Side-chain swaps in a minibinder against filamentous hemagglutinin

The starting design was a helical minibinder of 88 residues, and its target was a filamentous hemagglutinin sequence from Gammaproteobacteria, possibly a single domain of the protein. The design had no well-defined place on the target. All structures and binding outcomes here are computational estimates, and none has been measured.

Target sequence: MKKTHTSIPKVTAELTDKETGKKFTDTNQGNRPDFFLGEHSRPTLINDVVQAKIDKRPNKSFPNGSMASAHAEVGTIQQAYEKGMTHGRDMKMTVTGEKICDYCRGDIVKMASKSGLKSLTVFEKETGKILYWQQGMRKFTMEEPK

Starting binder sequence: MSRRQKRKLRRFLKRIDRKLVETKAFDELELDDLEDLIIEIKELIKEGGSEREIRKYLREIRRIIRKNAPKAPDFLYFFNEGYYQVFR

This is the structural model for those sequences.
Amino acid sequence: MKKTHTSIPKVTAELTDKETGKKFTDTNQGNRPDFFLGEHSRPTLINDVVQAKIDKRPNKSFPNGSMASAHAEVGTIQQAYEKGMTHGRDMKMTVTGEKICDYCRGDIVKMASKSGLKSLTVFEKETGKILYWQQGMRKFTMEEPK
Amino acid sequence: MSRRQKRKLRRFLKRIDRKLVETKAFDELELDDLEDLIIEIKELIKEGGSEREIRKYLREIRRIIRKNAPKAPDFLYFFNEGYYQVFR
Repeated sequence: MKKTHTSIPKVTAELTDKETGKKFTDTNQGNRPDFFLGEHSRPTLINDVVQAKIDKRPNKSFPNGSMASAHAEVGTIQQAYEKGMTHGRDMKMTVTGEKICDYCRGDIVKMASKSGLKSLTVFEKETGKILYWQQGMRKFTMEEPK
Repeated sequence: MSRRQKRKLRRFLKRIDRKLVETKAFDELELDDLEDLIIEIKELIKEGGSEREIRKYLREIRRIIRKNAPKAPDFLYFFNEGYYQVFR
């Protein structure tokens, strides 16, 4: 008899407002907290961006266009945005479980930009790396671990 | 693809990124497309994706560059030279 195994490692993201300490937490699509179950199909801030990618490359799968497919990092920004708590804010995020893939880094930047964040600092616990972005940048910059 | 060919391709992608910063030939939507395509190629390199798929994405990058050739004529030449260096 084969052993049942959890097929996707849990990735957790915690987004924190640097000034107020307000926190937003999310996990991978398969591990998302139950309080979001009725909202899984709703679009994210980058739904149109993801749809444009799909239209160009219909044979490829693209996450993050809806909460049903959102990675943890995108989910935390979407939650904060929906509560009206992103505009002009400096926020930090801790990502636990796996490193952020290059593909998802771009989606996170677009989420941060469209949400109106002033800045976002992301700590990848898996690697010890710090990624920095502020409004107007097209990409994260790498910072050395402290 | 060989390790050498992958290194050449990665270096070529970095040069494209730098050229995108230097030129002002592209609007924001075109820059988004170009950056996404570069990311797709980087992922294919890591996953061991086929040369055919990588060439498909590189041809799409070239299409966007060619569309804007009057604004940045040297970019198309630069791209074609780099493409040749990677694939002979």

Each trial changed the binder and was compared with the reference, the best design up to that point. At first this was the starting design.

Trial 1. D was swapped to T at position 32, in the second helix, and Y to F at position 57, in the third. Neither old residue had a known target partner. The pair was predicted to destabilize the complex and was dropped. The binder's placement stayed uncertain, so contacts could not explain the result.

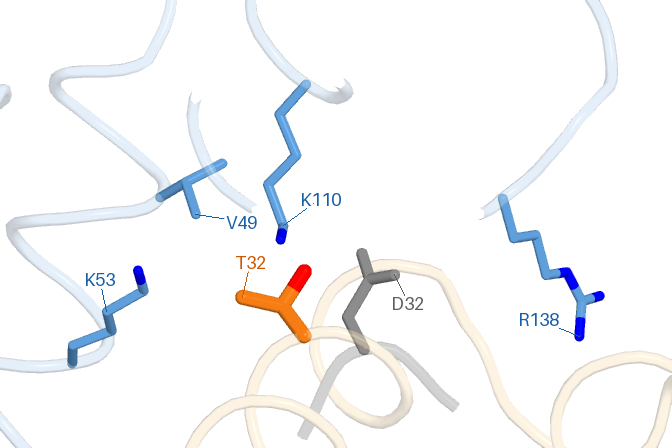
D to T at binder position 32, with the old side chain in gray, the new one in orange, and target V49, K53, K110 and R138 in blue. Throughout, dashed lines are the polar contacts of just the one model drawn; the description keeps to bonds found in a majority of the models.

Trial 2. Four swaps fell in the second helix, still without assignable contacts: E to D at position 28, D to S at 36, E to I at 43 and K to Y at 46. Together they were predicted to destabilize the complex, and the reference stood. Again there was no reliable binding arrangement to interpret.

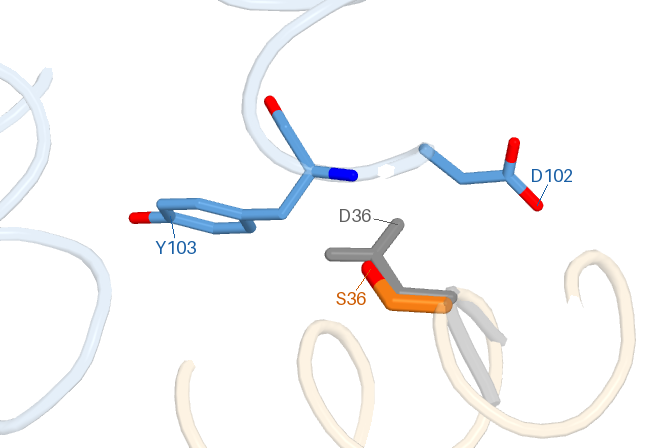
D to S at binder position 36 with target D102 and Y103, the old binder laid onto the new pose.

Trial 3. K was swapped to Y at position 42, another second-helix residue with no established partner. The prediction was a destabilized complex, so the swap was set aside. The tyrosine had not given the binder a definite site.

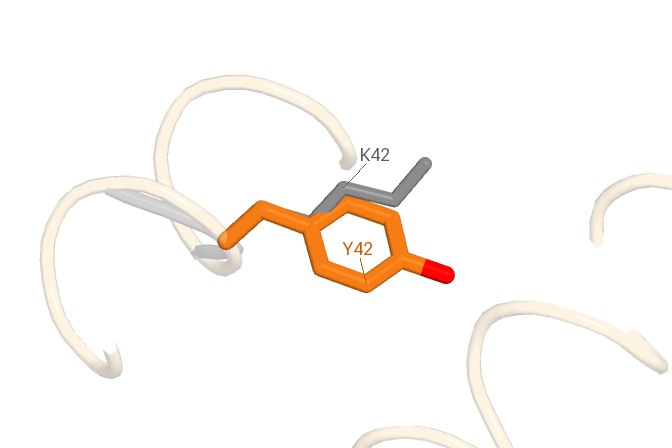
K to Y at binder position 42, the old binder laid onto the new pose, with no target residue near enough to draw.

Trial 4. L became F at position 31 and K became E at position 46, both in the second helix and neither with a defined contact. This pair was predicted to stabilize the complex, and it became the reference. The binder now had a credible position, with its F31 resting against target R138 and K139 and its E46 making no lasting contact. An aromatic ring can lie along the hydrocarbon stems of arginine and lysine, while the added negative charge may have suited a target surface rich in both. The two contributions could not be separated.

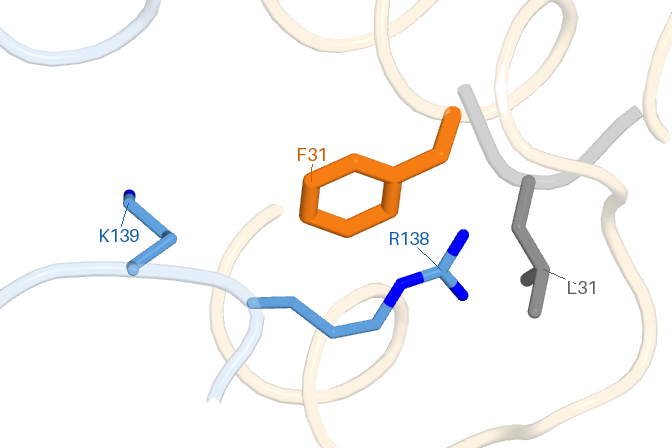
L to F at binder position 31, with target R138 and K139.

Trial 5. E was swapped to Y at position 47, a second-helix site with no persistent target contact. Predicted stability was essentially unchanged, and the reference was retained. Binder Y47 also stayed clear of the target, probably explaining the indifference. Elsewhere, binder D33 came to rest against target K56, without evident benefit.

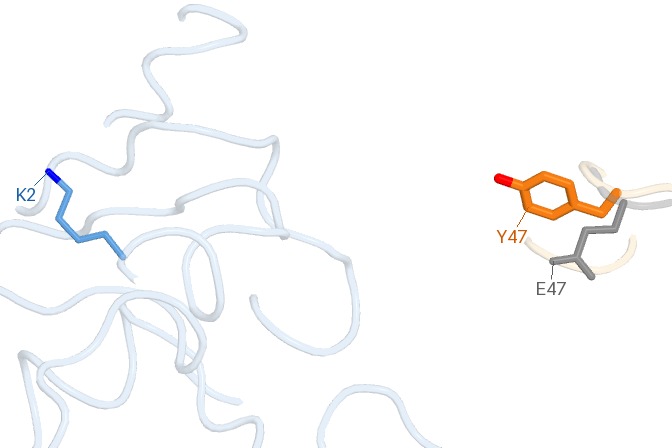
E to Y at binder position 47, with target K2.

Trial 6. E was swapped to W at position 43, where the second helix had only grazed target K2 and Y103. The swap was predicted neither to stabilize nor to destabilize the complex appreciably, and it was not kept. The tryptophan found no regular partner, so there was apparently little lost and nothing gained.

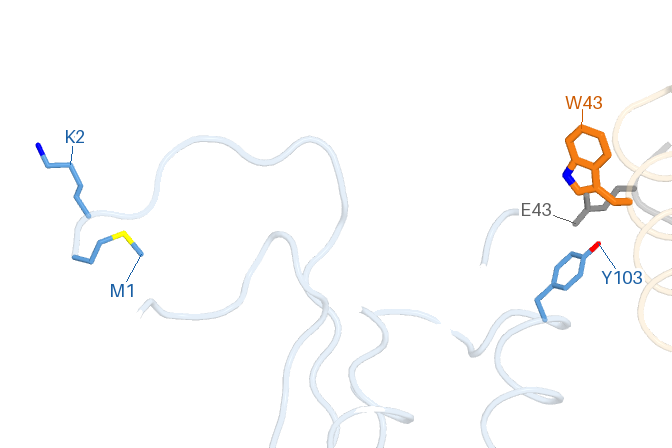
E to W at binder position 43, with target M1, K2 and Y103.

Trial 7. E became N at loop position 22, while in the second helix E became D at 35, D became F at 36 and K became Y at 42. Binder E35 had lain against target K139 in a salt bridge. Binder D36 had touched target K53, F62 and Y103, pairing its charge with K53, and the other two residues had no stable contacts. The set was predicted to stabilize the complex greatly and was adopted.

Binder F36 now nestled among target R57, K60, F62 and Y103, where aromatic rings and long side-chain stems offered a plausible seat for phenylalanine. Binder D35 kept the bridge to target K139, N22 brushed target G136 and M137, and Y42 brushed target D102. The binder's first helix also engaged, with D17 and L20 against target K139 and V21 against target M137. Burial of F36 was an attractive explanation, although this trial could not single out any swap.

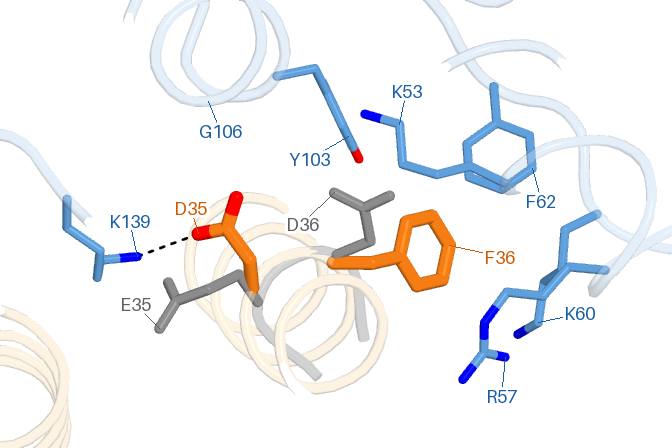
D to F at binder position 36 and E to D at 35, with target K53, R57, K60, F62, Y103, G106 and K139.

Trial 8. The swaps were F to M at loop position 26, F to Y at 31 and F to L at 36 in the second helix, and E to D at 60 in the third. The backbone of binder F26 had hydrogen-bonded to target R138. Binder F31 had lain on target R138 and K139, F36 had sat among target R57, K60, F62 and Y103, and E60 had no consistent partner. A large destabilization of the complex was predicted, and the variant was discarded. The binder lost its defined placement, perhaps because several interface phenylalanines were altered at once.

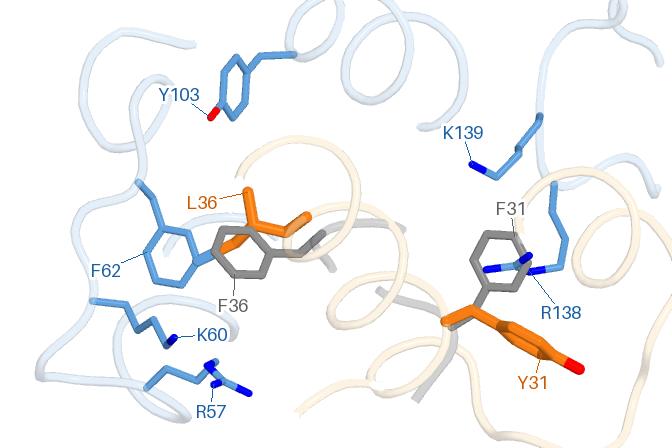
F to L at binder position 36 and F to Y at 31, with target R57, K60, F62, Y103, R138 and K139.

Trial 9. I was swapped to A at position 39, where the second helix pressed against target D102 and Y103. This single swap was predicted to stabilize the complex and entered the reference. Alanine touched the same residues, while binder E40 gained packing against target Y103, and binder Y42 and E43 against target D102. The branched isoleucine had probably held the helices apart, and a methyl group let its neighbors close in.

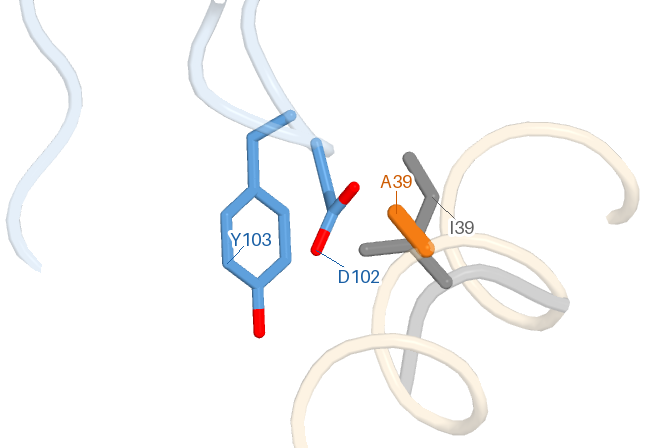
I to A at binder position 39, with target D102 and Y103.

Trial 10. In the second helix, D became T at position 35 and E became D at 43. Binder D35 had formed a salt bridge with target K139. Binder E43 had rested on target D102 and Y103, despite sharing the charge of D102. The pair was predicted to destabilize the complex strongly and was rejected. Neutral T35 only skimmed target G106 and K139. The shorter D43 hydrogen-bonded to target Y103 but lost its packing and remained near the like charge. Either the lost bridge or the lost packing could have been responsible.

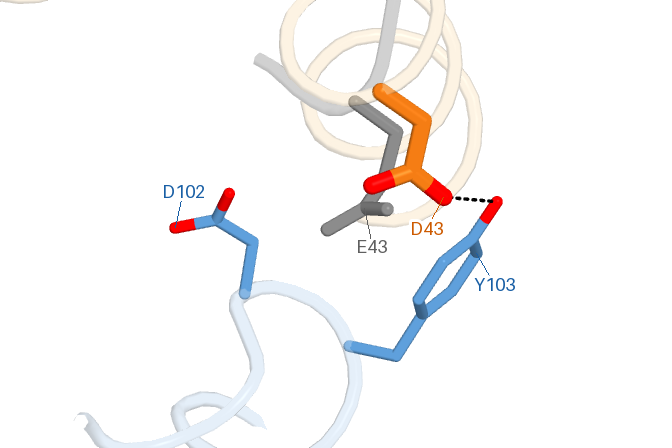
E to D at binder position 43, with target D102 and Y103.

Trial 11. F was swapped to D at position 36, replacing the ring that lay among target R57, K60, F62 and Y103. The complex was predicted to be greatly destabilized, so the phenylalanine stayed. Binder D36 made a salt bridge with target K53 but came near the negative target D107. Binder L20 lost its packing on target K139, and V21 lost both its packing on target M137 and its backbone hydrogen bond with target R138. New contacts, from binder V21 to target K139, D32 to target K110 and L37 to target R57, did not compensate. This lone swap showed the predicted value of F36: even amid positive charges, aromatic packing apparently outweighed a salt bridge.

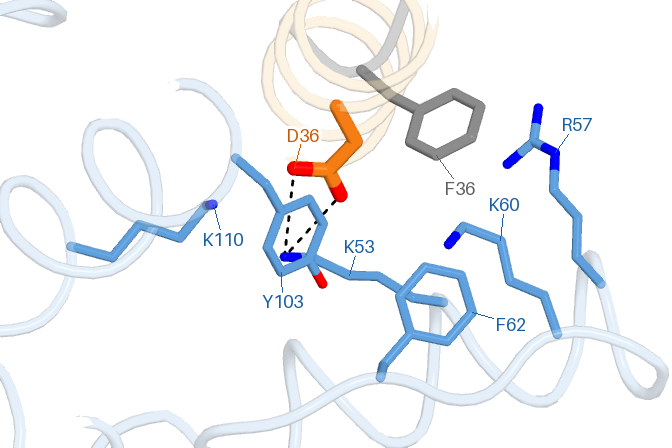
F to D at binder position 36, with target K53, R57, K60, F62, Y103 and K110.

Trial 12. L became Y at position 20, in the first helix, and A became V at 39, in the second. The leucine had leaned on target K139, and the alanine on target D102 and Y103. Marked destabilization of the complex was predicted, and neither swap was kept. Binder Y20 hydrogen-bonded to target K139 and V39 retained alanine's partners, but the binder shifted. Its D17 lost packing on target K139, while its V21 moved from target M137 to K139 and gave up the backbone bond with target R138. Extra bulk at either site may have pushed it out of register.

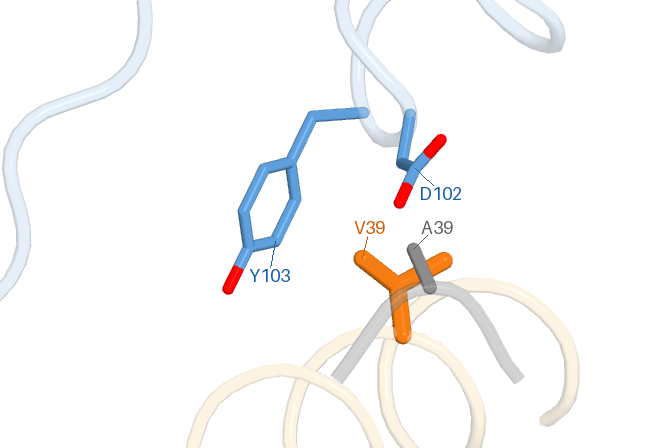
A to V at binder position 39, with target D102 and Y103.

Trial 13. K became L at position 14 and L became I at 20 in the first helix, N became E at loop position 22, and L became Q at 37 in the second helix. Binder K14 had formed a salt bridge with target E144, and L20 had packed against target K139. Binder N22 had lightly touched target G136 and M137, as L37 had target R57. The group was predicted to destabilize the complex severely, leaving the reference in place. No dependable placement remained. Disturbing the first helix's hold was a possible cause, but no swap was isolated.

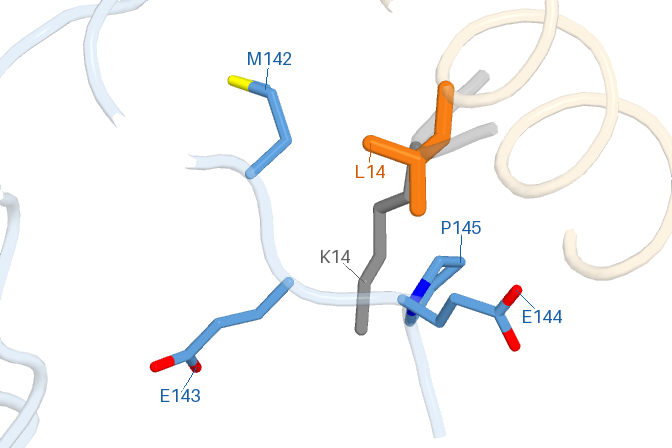
K to L at binder position 14, with target M142, E143, E144 and P145.

Trial 14. K became R at position 14, and along the second helix A became I at 39, Y became K at 42 and E became R at 46. Binder K14 had paired with target E144, A39 had met target D102 and Y103, Y42 had lain on target D102, and E46 had grazed target K99. Prediction gave a greatly destabilized complex, and the set was abandoned. Binder I39 still touched target D102 and Y103, but R14, K42 and R46 held no steady contacts. Binder E40 and E43 lost the packing that had arrived with alanine, consistent with isoleucine acting as a wedge. The backbone of binder T23 also lost its hydrogen bond to target R138.

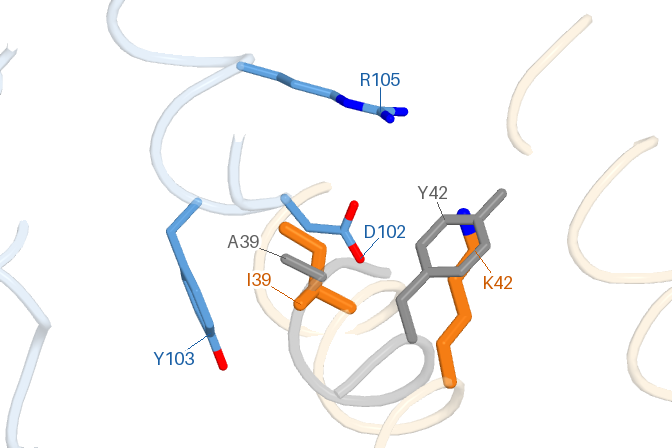
A to I at binder position 39 and Y to K at 42, with target D102, Y103 and R105.

Trial 15. F was swapped to W at loop position 26, whose backbone had hydrogen-bonded to target R138, and E to K at 46, which had lain at the fringe of target K99. These swaps were predicted to destabilize the complex and were not carried forward. Binder W26 made only glancing contact with target R138, and the backbone bond from binder T23 disappeared too. Binder K46 bridged to target D102 but approached the positive target K99, while binder E43 lost its packing on D102. The disturbed loop and the charge repulsion were both plausible causes.

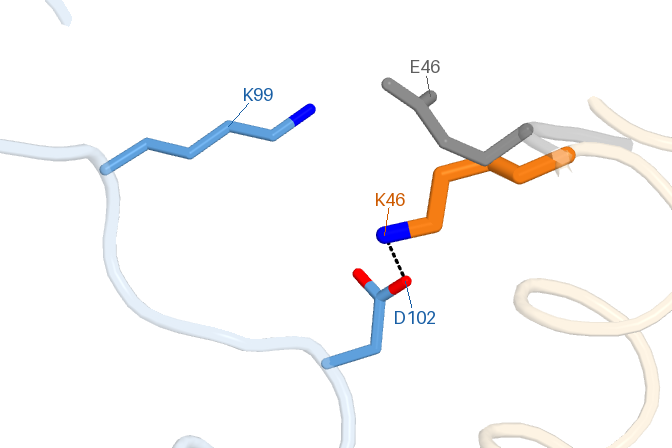
E to K at binder position 46, with target K99 and D102.

Trial 16. In the second helix, D became P at position 32 and F became L at 36. Binder D32 had made a salt bridge with target K110, and F36 had packed among target R57, K60, F62 and Y103. The complex was predicted to be heavily destabilized, and the reference was kept. The binder no longer had a clear site. Proline removed a charge and may have distorted the helix, while leucine lacked the broad face of a ring.

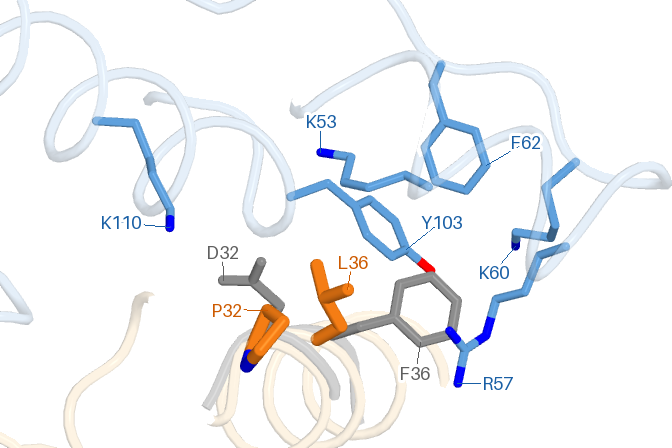
F to L at binder position 36 and D to P at 32, with target K53, R57, K60, F62, Y103 and K110, the variant laid onto the earlier design's pose.

The best design was the one from trial 9, which also carried the swaps of trials 4 and 7. It differed from the start by N22, F31, D35, F36, A39, Y42 and E46, had a confidently modelled interface, and was predicted to form a far more stable complex.

Final binder sequence: MSRRQKRKLRRFLKRIDRKLVNTKAFDELEFDDLDFLIAEIYELIEEGGSEREIRKYLREIRRIIRKNAPKAPDFLYFFNEGYYQVFR

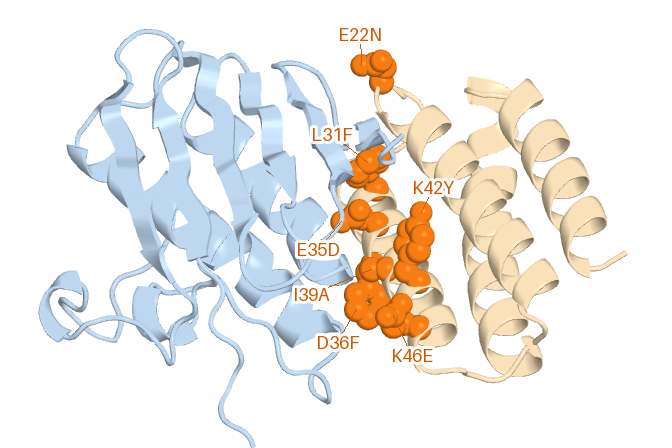
The whole final complex, with the target in pale blue, the binder in pale orange and side chains that differ from the start as orange spheres.

Against this target, the predictions favored a close-fitting second helix. The clearest preferences, each tested by a lone swap, were phenylalanine over aspartate at binder position 36, among target R57, K60, F62 and Y103, and alanine over isoleucine at 39, against target D102 and Y103. Binder E40, Y42 and E43 completed that patch, and F31 lay along target R138 and K139.

Around this core, the favored design met the target's positive charges with acids: binder D17 and D35 with target K139, E28 and D32 with target K110, D33 with target K56 and R57, and E40 with target K60. Binder K14 supplied the opposite pairing, with target E144. Nonpolar binder L20 rested on target K139 and V21 on target M137 and T141, while the backbones of binder V21, T23 and F26 held target R138.

The predictions argued against giving up the ring at binder position 36 or adding bulk at 39. On weaker evidence from combined swaps, they also disfavored removing the acids at 32 and 35, shortening E43, placing a positive charge at 46, and altering K14, L20 or F26.